# Swapping side chains on a minibinder for GrpE

The target is the protein GrpE from Acholeplasmataceae.

Target sequence: MDEKDINNKEEIDLNETKVKEETKEDKKQAKKHKKDNLEIEKLTEEVKLYKESYLKSLAELENFKKRMNEEKIRDRKYAASNLITDLLMPLDQLKKVVEMETTDDKLKNFLIGFKMINDKIFDVLKDDGLNEIKSLNEKFDPNYHYAVEKENNKEKENGIVIEVIQNGYMYKDRILRPAMVKVNEWSENNNE

Starting minibinder: SKKNKEKIKKLKKIRKDAKEQEKALKKAKSKKEGKEIQSILRIGLKRFIRLLEKLIKILEKQMK

Folding the sequences together gives this model.
């Protein structure tokens, strides 16, 4: 047996082993690279989902802030509304009293002074947004008027306000009290 | 705001004038017929002053 044959066998075996080791290493690297790409794709999708959820939450928060600010502005706008409504009846009653006639000169001076005070209050309320509802000679509108008396006068327009019994008021955009009115009401069908 | 401060100042002056009138009316000694009108005015002024005080309070809270 020649040593030459043993050496040739070892050389062949070494070459085959080296080729096998390189192929195994390339497969291991390809498998690791594929696994890393799948993990990157998974993490990328998770980041996208969190980003979308975050943007949705920011939009919801902004919408909530907008609604809360609008509500706050509205609440401030009408804060005095209920108290101004409660003032209207006393002011009407006092207006009637200050228009009473008397021969007592001292009392007459008090009535004049009190009328001035009453007028000054209405001026402040008017500057704050109190407005009288237009009623006389207007078309009756149940949103603004309350009919307490009726007249049947066919010579006048049907459904018109012909007398204001008690003034109505608005405060800014809100009705505080409808006007109490007398309306003209008749029917063209003449059925009574 | 400055407009609300001006409104409060005006309302406080009106309240002061109404209180002065009520005090003067209380001191005034009227003949028999004038006493009824005087009584109605005093009751009205006291109610009016009370409502003014409530309105001033609401406006002052709005400034805080």
């Amino acid at each position: 047996m020649d040593e030459k044959d043993i050496n040739n066998k070892e050389e062949i075996d070494l070459n085959e082993t080296k080729v096998k080791e390189e192929t195994k290493e390339d497969k291991k690297q390809a498998k690791k690279h594929k696994k890393d790409n799948l993990e990157i794709e998974k993490l990328t999708e998770e980041v996208k989902l969190y980003k979308e959820s975050y943007l949705k939450s920011l939009a919801e928060l902004e919408n909530f802030k907008k609604r809360m600010n609008e509500e706050k502005i509205r609440d401030r706008k009408y804060a005095a509304s209920n108290l101004i409504t409660d003032l209207l009846m006393p002011l009407d009653q006092l207006k009637k009293v200050v228009e009473m006639e008397t021969t007592d000169d001292k009392l007459k001076n008090f009535l004049i002074g009190f009328k001035m005070i009453n007028d000054k209050i209405f001026d402040v309320l008017k500057d704050d947004g109190l407005n009288e509802i237009k009623s006389l000679n207007e078309k009756f509108d149940p949103n603004y008027h309350y009919a307490v008396e009726k007249e049947n006068n066919k010579e006048k327009e049907n459904g018109i306000v012909i007398e204001v019994i008690q003034n109505g008021y608005m405060y800014k955009d809100r009705i505080l009290r409808p006007a109490m009115v007398k309306v003209n009401e008749w029917s063209e069908n003449n059925n009574e | 705001s400055k407009k609300n401060k001006e409104k409060i100042k005006k309302l406080k002056k009106i309240r002061k004038d109404a209180k002065e009138q009520e005090k003067a009316l209380k001191k005034a000694k009227s003949k028999k017929e004038g006493k009824e009108i005087q009584s109605i005015l005093r009751i009205g002024l006291k109610r009016f002053i009370r409502l003014l005080e409530k309105l001033i309070k609401i406006l002052e809270k709005q400034m805080k």

Every structure and outcome here comes from prediction, and nothing was measured.

## Round 1: Q21E

Q21E, in the binder's first helix, was predicted to bind worse than the starting design, which remained the reference (the best design so far, on which each round was built). The glutamine had rested against target G113 and I117. With glutamate there, the model could not place the binder with confidence, so there were no new contacts to interpret.

The two side chains are almost the same size, but a carboxylate costs more to strip of water than an amide does. That may have mattered beside this nonpolar surface, at least with the binder seated as it was at the start.

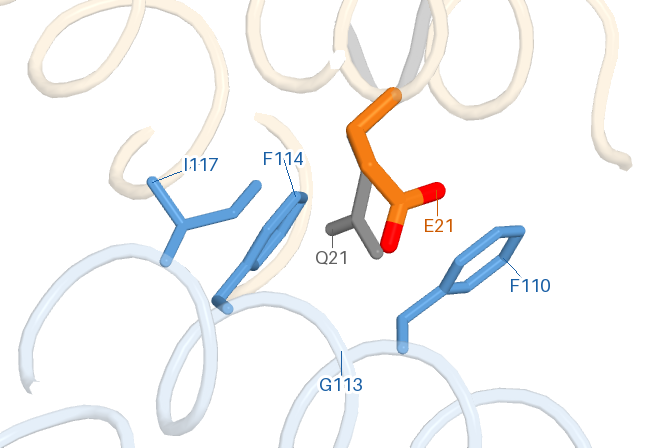
Q21E beside target F110, G113, F114 and I117, with the old side chain in gray, the new one in orange and the target's residues in blue. These views use one predicted model apiece and draw its polar contacts as dashes; the text counts only contacts that most of the models share.

## Round 2: I40M

I40M, in the second helix, left predicted binding about where it was. Isoleucine and methionine both leaned on target V97, so the longer, more flexible side chain reached no new partner. Elsewhere, binder K7 picked up target D127 and binder F48 picked up target L87, without evident benefit. Either hydrophobic residue seemed able to cover V97, and the reference kept its isoleucine.

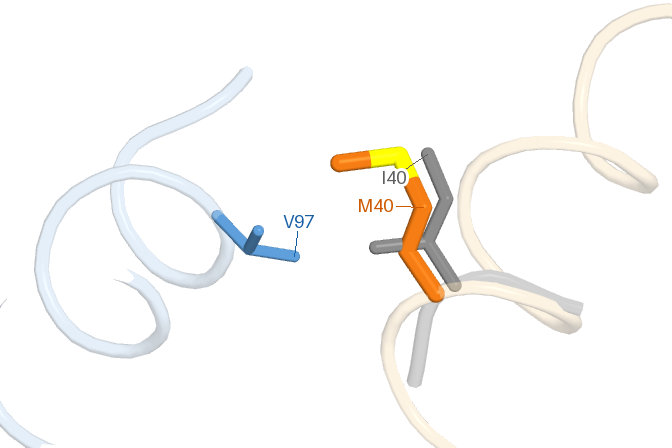
The I40M swap next to target V97.

## Round 3: A28H

With A28H, in the loop between the helices, the binder was far more likely to bind, by the model, and this design became the reference. Alanine had touched only target F110. Histidine kept that contact, lay against target K106 and formed a hydrogen bond to target D104. Along the second helix, binder L41 gained target F110, and binder F48 gained target F114 and N118.

An imidazole offers a flat face for packing and ring nitrogens for hydrogen bonding. That plausibly suited a spot where an aromatic residue sits close to an acidic loop, and where alanine's methyl had been too short to reach the polar partner.

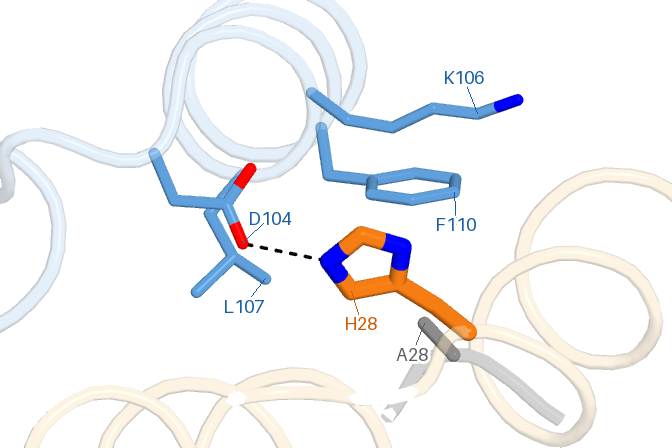
A28H with target D104, K106, L107 and F110.

## Round 4: L25N

L25N, late in the first helix, was inferior by the score and was dropped. Asparagine still touched target F110, as leucine had. However, the contacts that had arrived with H28 along the second helix disappeared: binder L41 lost target F110, and binder F48 lost target F114 and N118.

A small polar amide is a poor substitute for leucine against a phenyl ring, and asparagine is also less comfortable in a helix. Either property could have loosened the surrounding packing.

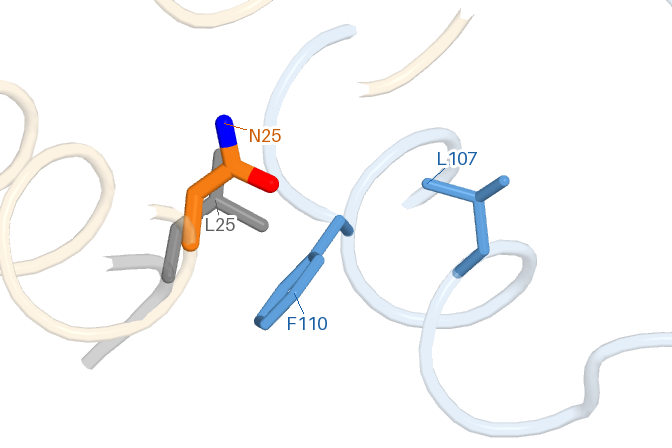
L25N near target L107 and F110.

## Round 5: R47D

R47D, midway along the second helix, made no real difference to predicted binding. Arginine had lain against target P90, whereas the short aspartate found no lasting partner. Binder K7, F48 and L51 gained target V124, L87 and D86, respectively. Against that, binder D17 lost its salt bridge to target K120, and binder L41 and F48 lost target F110 and F114, respectively.

Even a charge reversal was tolerated, which suggests that the arginine had contributed little. The reference stayed as it was.

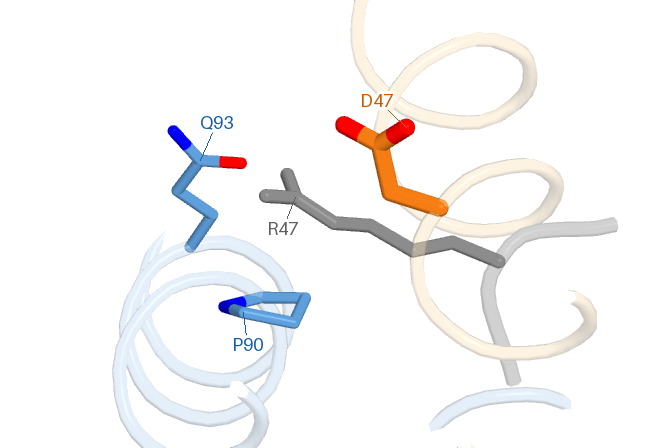
R47D alongside target P90 and Q93.

## Round 6: K64E

After K64E, at the binder's C-terminus, the design was neither more nor less likely to bind, by the model. Lysine had made no consistent contact, and glutamate only grazed target R76. Opposite charges might look promising, but a chain end is usually mobile and well hydrated, so a passing encounter there is probably worth little. The swap was not kept.

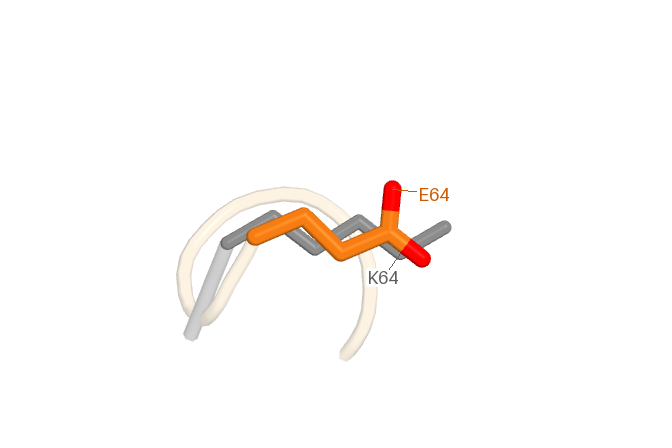
K64E, with no target residue near enough to be drawn.

## Round 7: L51V

L51V, in the second helix, came out level with the reference by the score and was not carried forward. Leucine had been in contact with target L87, and valine touched target L83 and D86 as well. Meanwhile, binder F48 gained target L87 but let go of target L94, F114 and N118.

The smaller side chain seemed to redistribute the packing without improving it. Touching more residues is not in itself an advantage, and valine had no polar group to offer the carboxylate of D86.

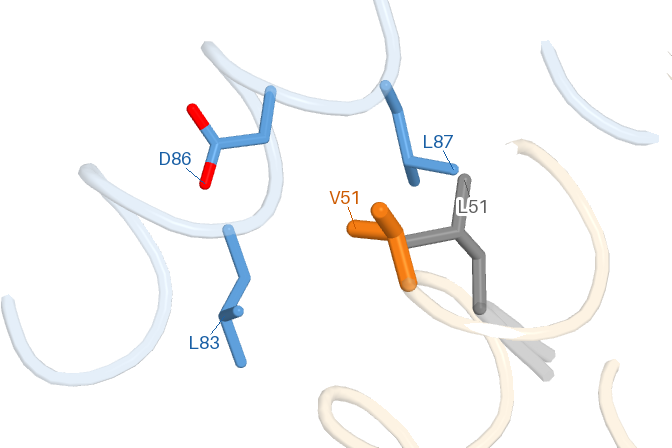
L51V against target L83, D86 and L87.

## Round 8: L59A

L59A, near the end of the second helix, was predicted to bind about as well as the reference. Neither leucine nor alanine held a contact with the target. Binder L41 lost target F110 and binder F48 lost target N118, at no apparent cost, so those contacts alone were unlikely to explain round 4. Position 59 appeared to lie outside the working interface, and the leucine stayed.

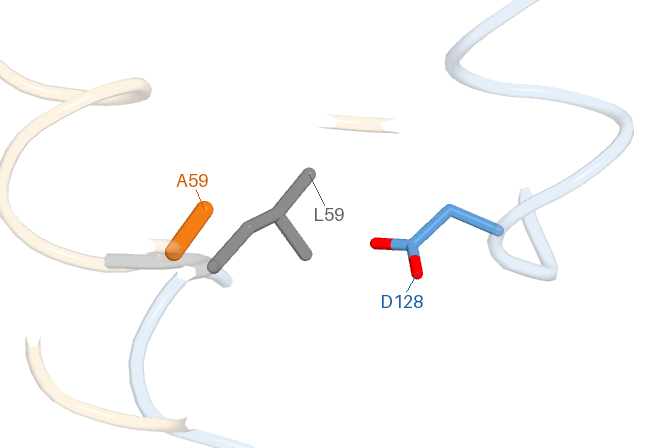
L59A with target D128.

## Round 9: A24I/E33Q

The pair A24I/E33Q was predicted to bind far worse, and both swaps were discarded. In the first helix, A24 had sat against target F110, but the larger isoleucine kept no stable contact. Early in the second helix, E33 had brushed target T103, and glutamine brushed target E101 instead. Binder L41 and F48 both lost target F114, and the salt bridge from binder D17 to target K120 broke.

A branched side chain may not have fitted where alanine had allowed a close approach to F110. Removing the charge at position 33 could also have hurt. Neither swap was tested alone, so the blame could not be assigned.

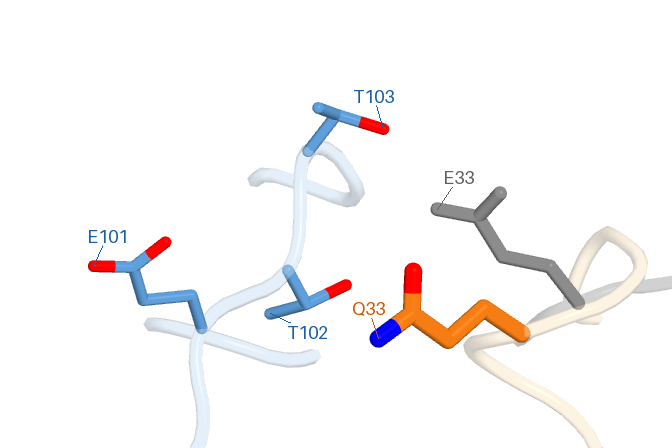
The E33Q swap near target E101, T102 and T103.

## Round 10: L51K

L51K was superior by the score and took over as the reference. Like leucine, lysine lay against target L87, but it also packed along target D86 and formed a salt bridge with it. Binder D17 gained target I117, and binder K13 came near the like-charged target K120. Binder F48 gained target L87 while losing F114 and N118, and binder L52 largely withdrew from target I121.

Lysine's hydrocarbon stem can cover a hydrophobic neighbor while its amine meets an acid. Valine had also touched D86 and L87 without any gain, which points to the charged tip as the likely difference.

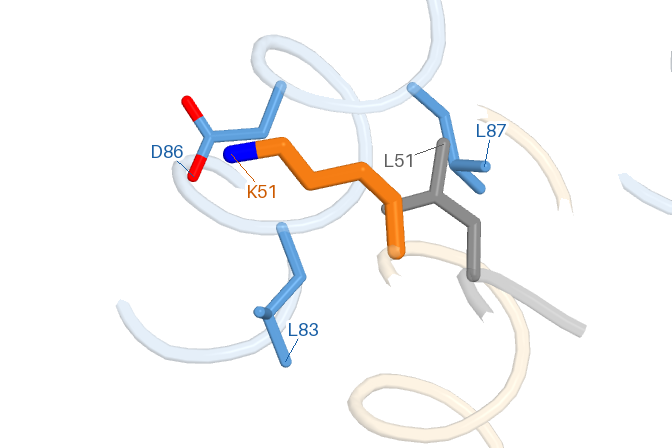
L51K with target L83, D86 and L87.

## Round 11: H28D

H28D made the binder far less likely to bind, by the model, so the histidine stayed. It had been hydrogen bonding to target D104 and resting on target K106 and F110. The aspartate variant gave no reliable binding pose.

Aspartate has no ring to lay against F110 and would bring a negative charge close to D104, which the nearby K106 apparently could not offset. Together with the alanine comparison, this suggested that the site rewards both a packing surface and a hydrogen bond donor.

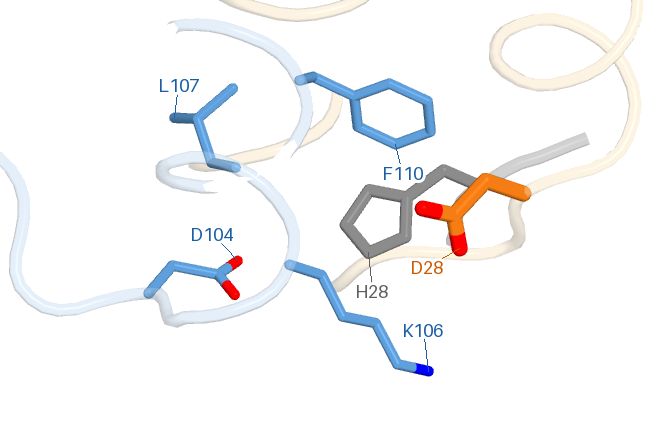
H28D among target D104, K106, L107 and F110.

## Round 12: L52M

Predicted binding was worse with L52M, in the second helix, and the swap was set aside. Leucine had only skimmed target L87 and I121, while methionine settled against both. Binder Q21 and L25 also gained target F114. Binder D17 lost target I117, and binder K13 moved away from target K120.

On paper that looks like fuller packing, so the contacts did not explain the result. Methionine's extra flexibility may have carried a cost, but that is a guess.

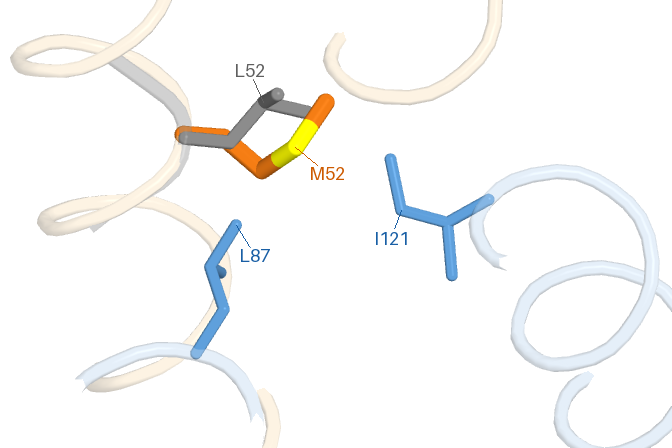
L52M beside target L87 and I121.

## Round 13: L45V/R47D

L45V/R47D, both in the second helix, was predicted to bind better and became the reference. Valine kept leucine's contact with target F114. Aspartate stayed against target P90 but gave up the hydrogen bond that arginine had been making to target Q93.

More changed around them. Binder A18 met target I117, binder Q21 shifted from target I117 to F114, and binder K51 hydrogen bonded to the backbone of target D86. Binder K13 no longer sat near target K120.

A smaller residue at 45 may have let the helices settle differently. R47D alone had been neutral in round 5, but that was before K51 arrived, and an aspartate one turn from that lysine could help position it. The gain therefore belonged to the pair.

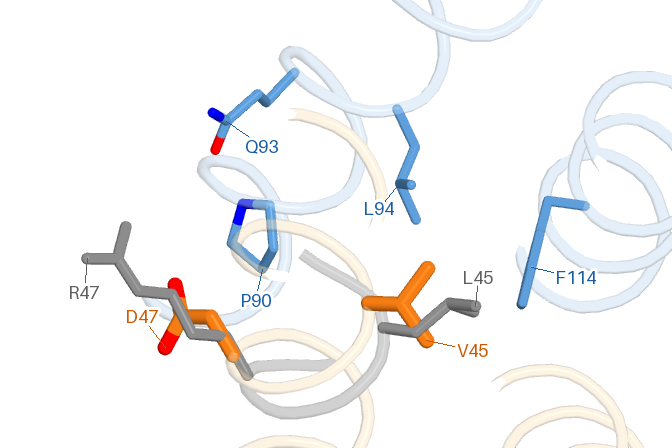
L45V/R47D with target P90, Q93, L94 and F114.

## Round 14: Q21E

Q21E, applied to the current reference, left the predicted binding essentially unchanged and was not adopted. Glutamine had touched target G113 and F114, and glutamate touched F114 and I117.

The same swap had been unfavorable in round 1. Perhaps the intervening swaps anchored the binder well enough to tolerate the charge, or shifted the side chain's surroundings. Either way, a verdict on one background did not transfer to another.

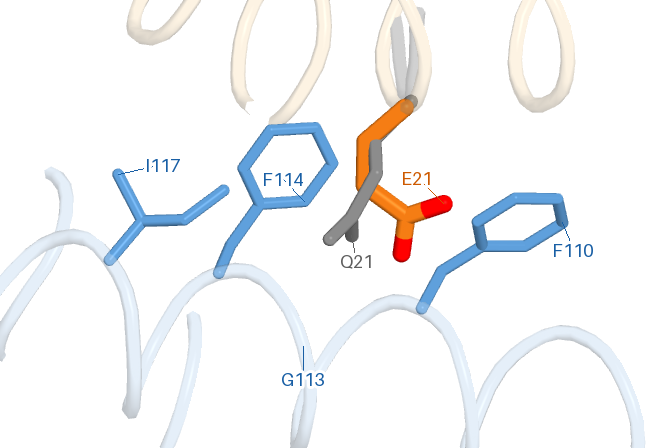
Q21E near target F110, G113, F114 and I117.

## Round 15: K10E

K10E, early in the first helix, was on a par with the reference by the score, and the lysine was retained. Both side chains lay against target V124. That contact probably relied on the hydrocarbon portion they share, leaving the charged end in water, where its sign mattered little.

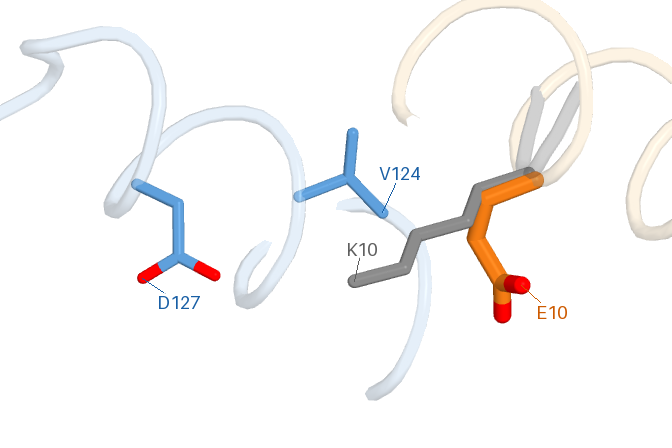
K10E next to target V124 and D127.

## The best design and what GrpE wants

The best design came from round 13 and carried A28H/L45V/R47D/L51K. It was predicted to bind far better than the start, with a confidently modelled interface.

Final sequence: SKKNKEKIKKLKKIRKDAKEQEKALKKHKSKKEGKEIQSILRIGVKDFIRKLEKLIKILEKQMK

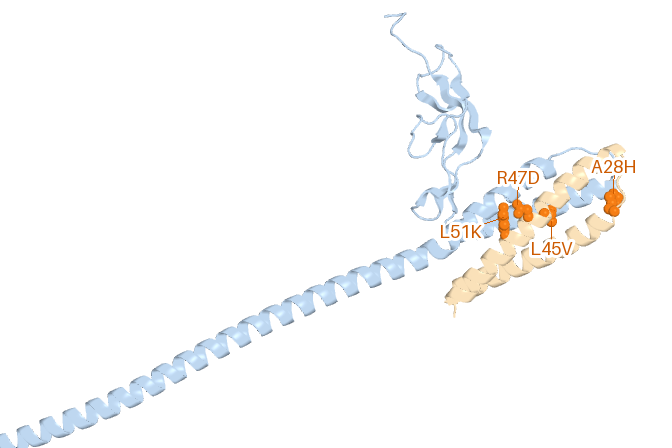
The whole final complex, with the target in pale blue, the binder in pale orange and the side chains that differ from the start as orange spheres.

The predictions favor hydrophobic side chains over the target's nonpolar helical surface. Binder A24 and L25 covered target F110, L41 and V45 met target F114, and I40 met target V97. Binder F48 spanned target L87, P90, L91, L94, I117 and I121, although it was never swapped. Methionine served equally at 40, but leucine was preferred at 52.

At the edges of that surface, the predictions favor side chains that pack and make a polar contact together: histidine at binder position 28, between target F110 and D104, and lysine at 51, between target L87 and D86. Valine at 45 with aspartate at 47 was favored as a pair. Positions 10, 59 and 64 were indifferent to the swaps tried.

The predictions argue against aspartate at 28, asparagine at 25 and the A24I/E33Q combination, all near the target's surface from T103 to F110. Glutamate at 21 was at best neutral, so the neutral glutamine remains the safer choice.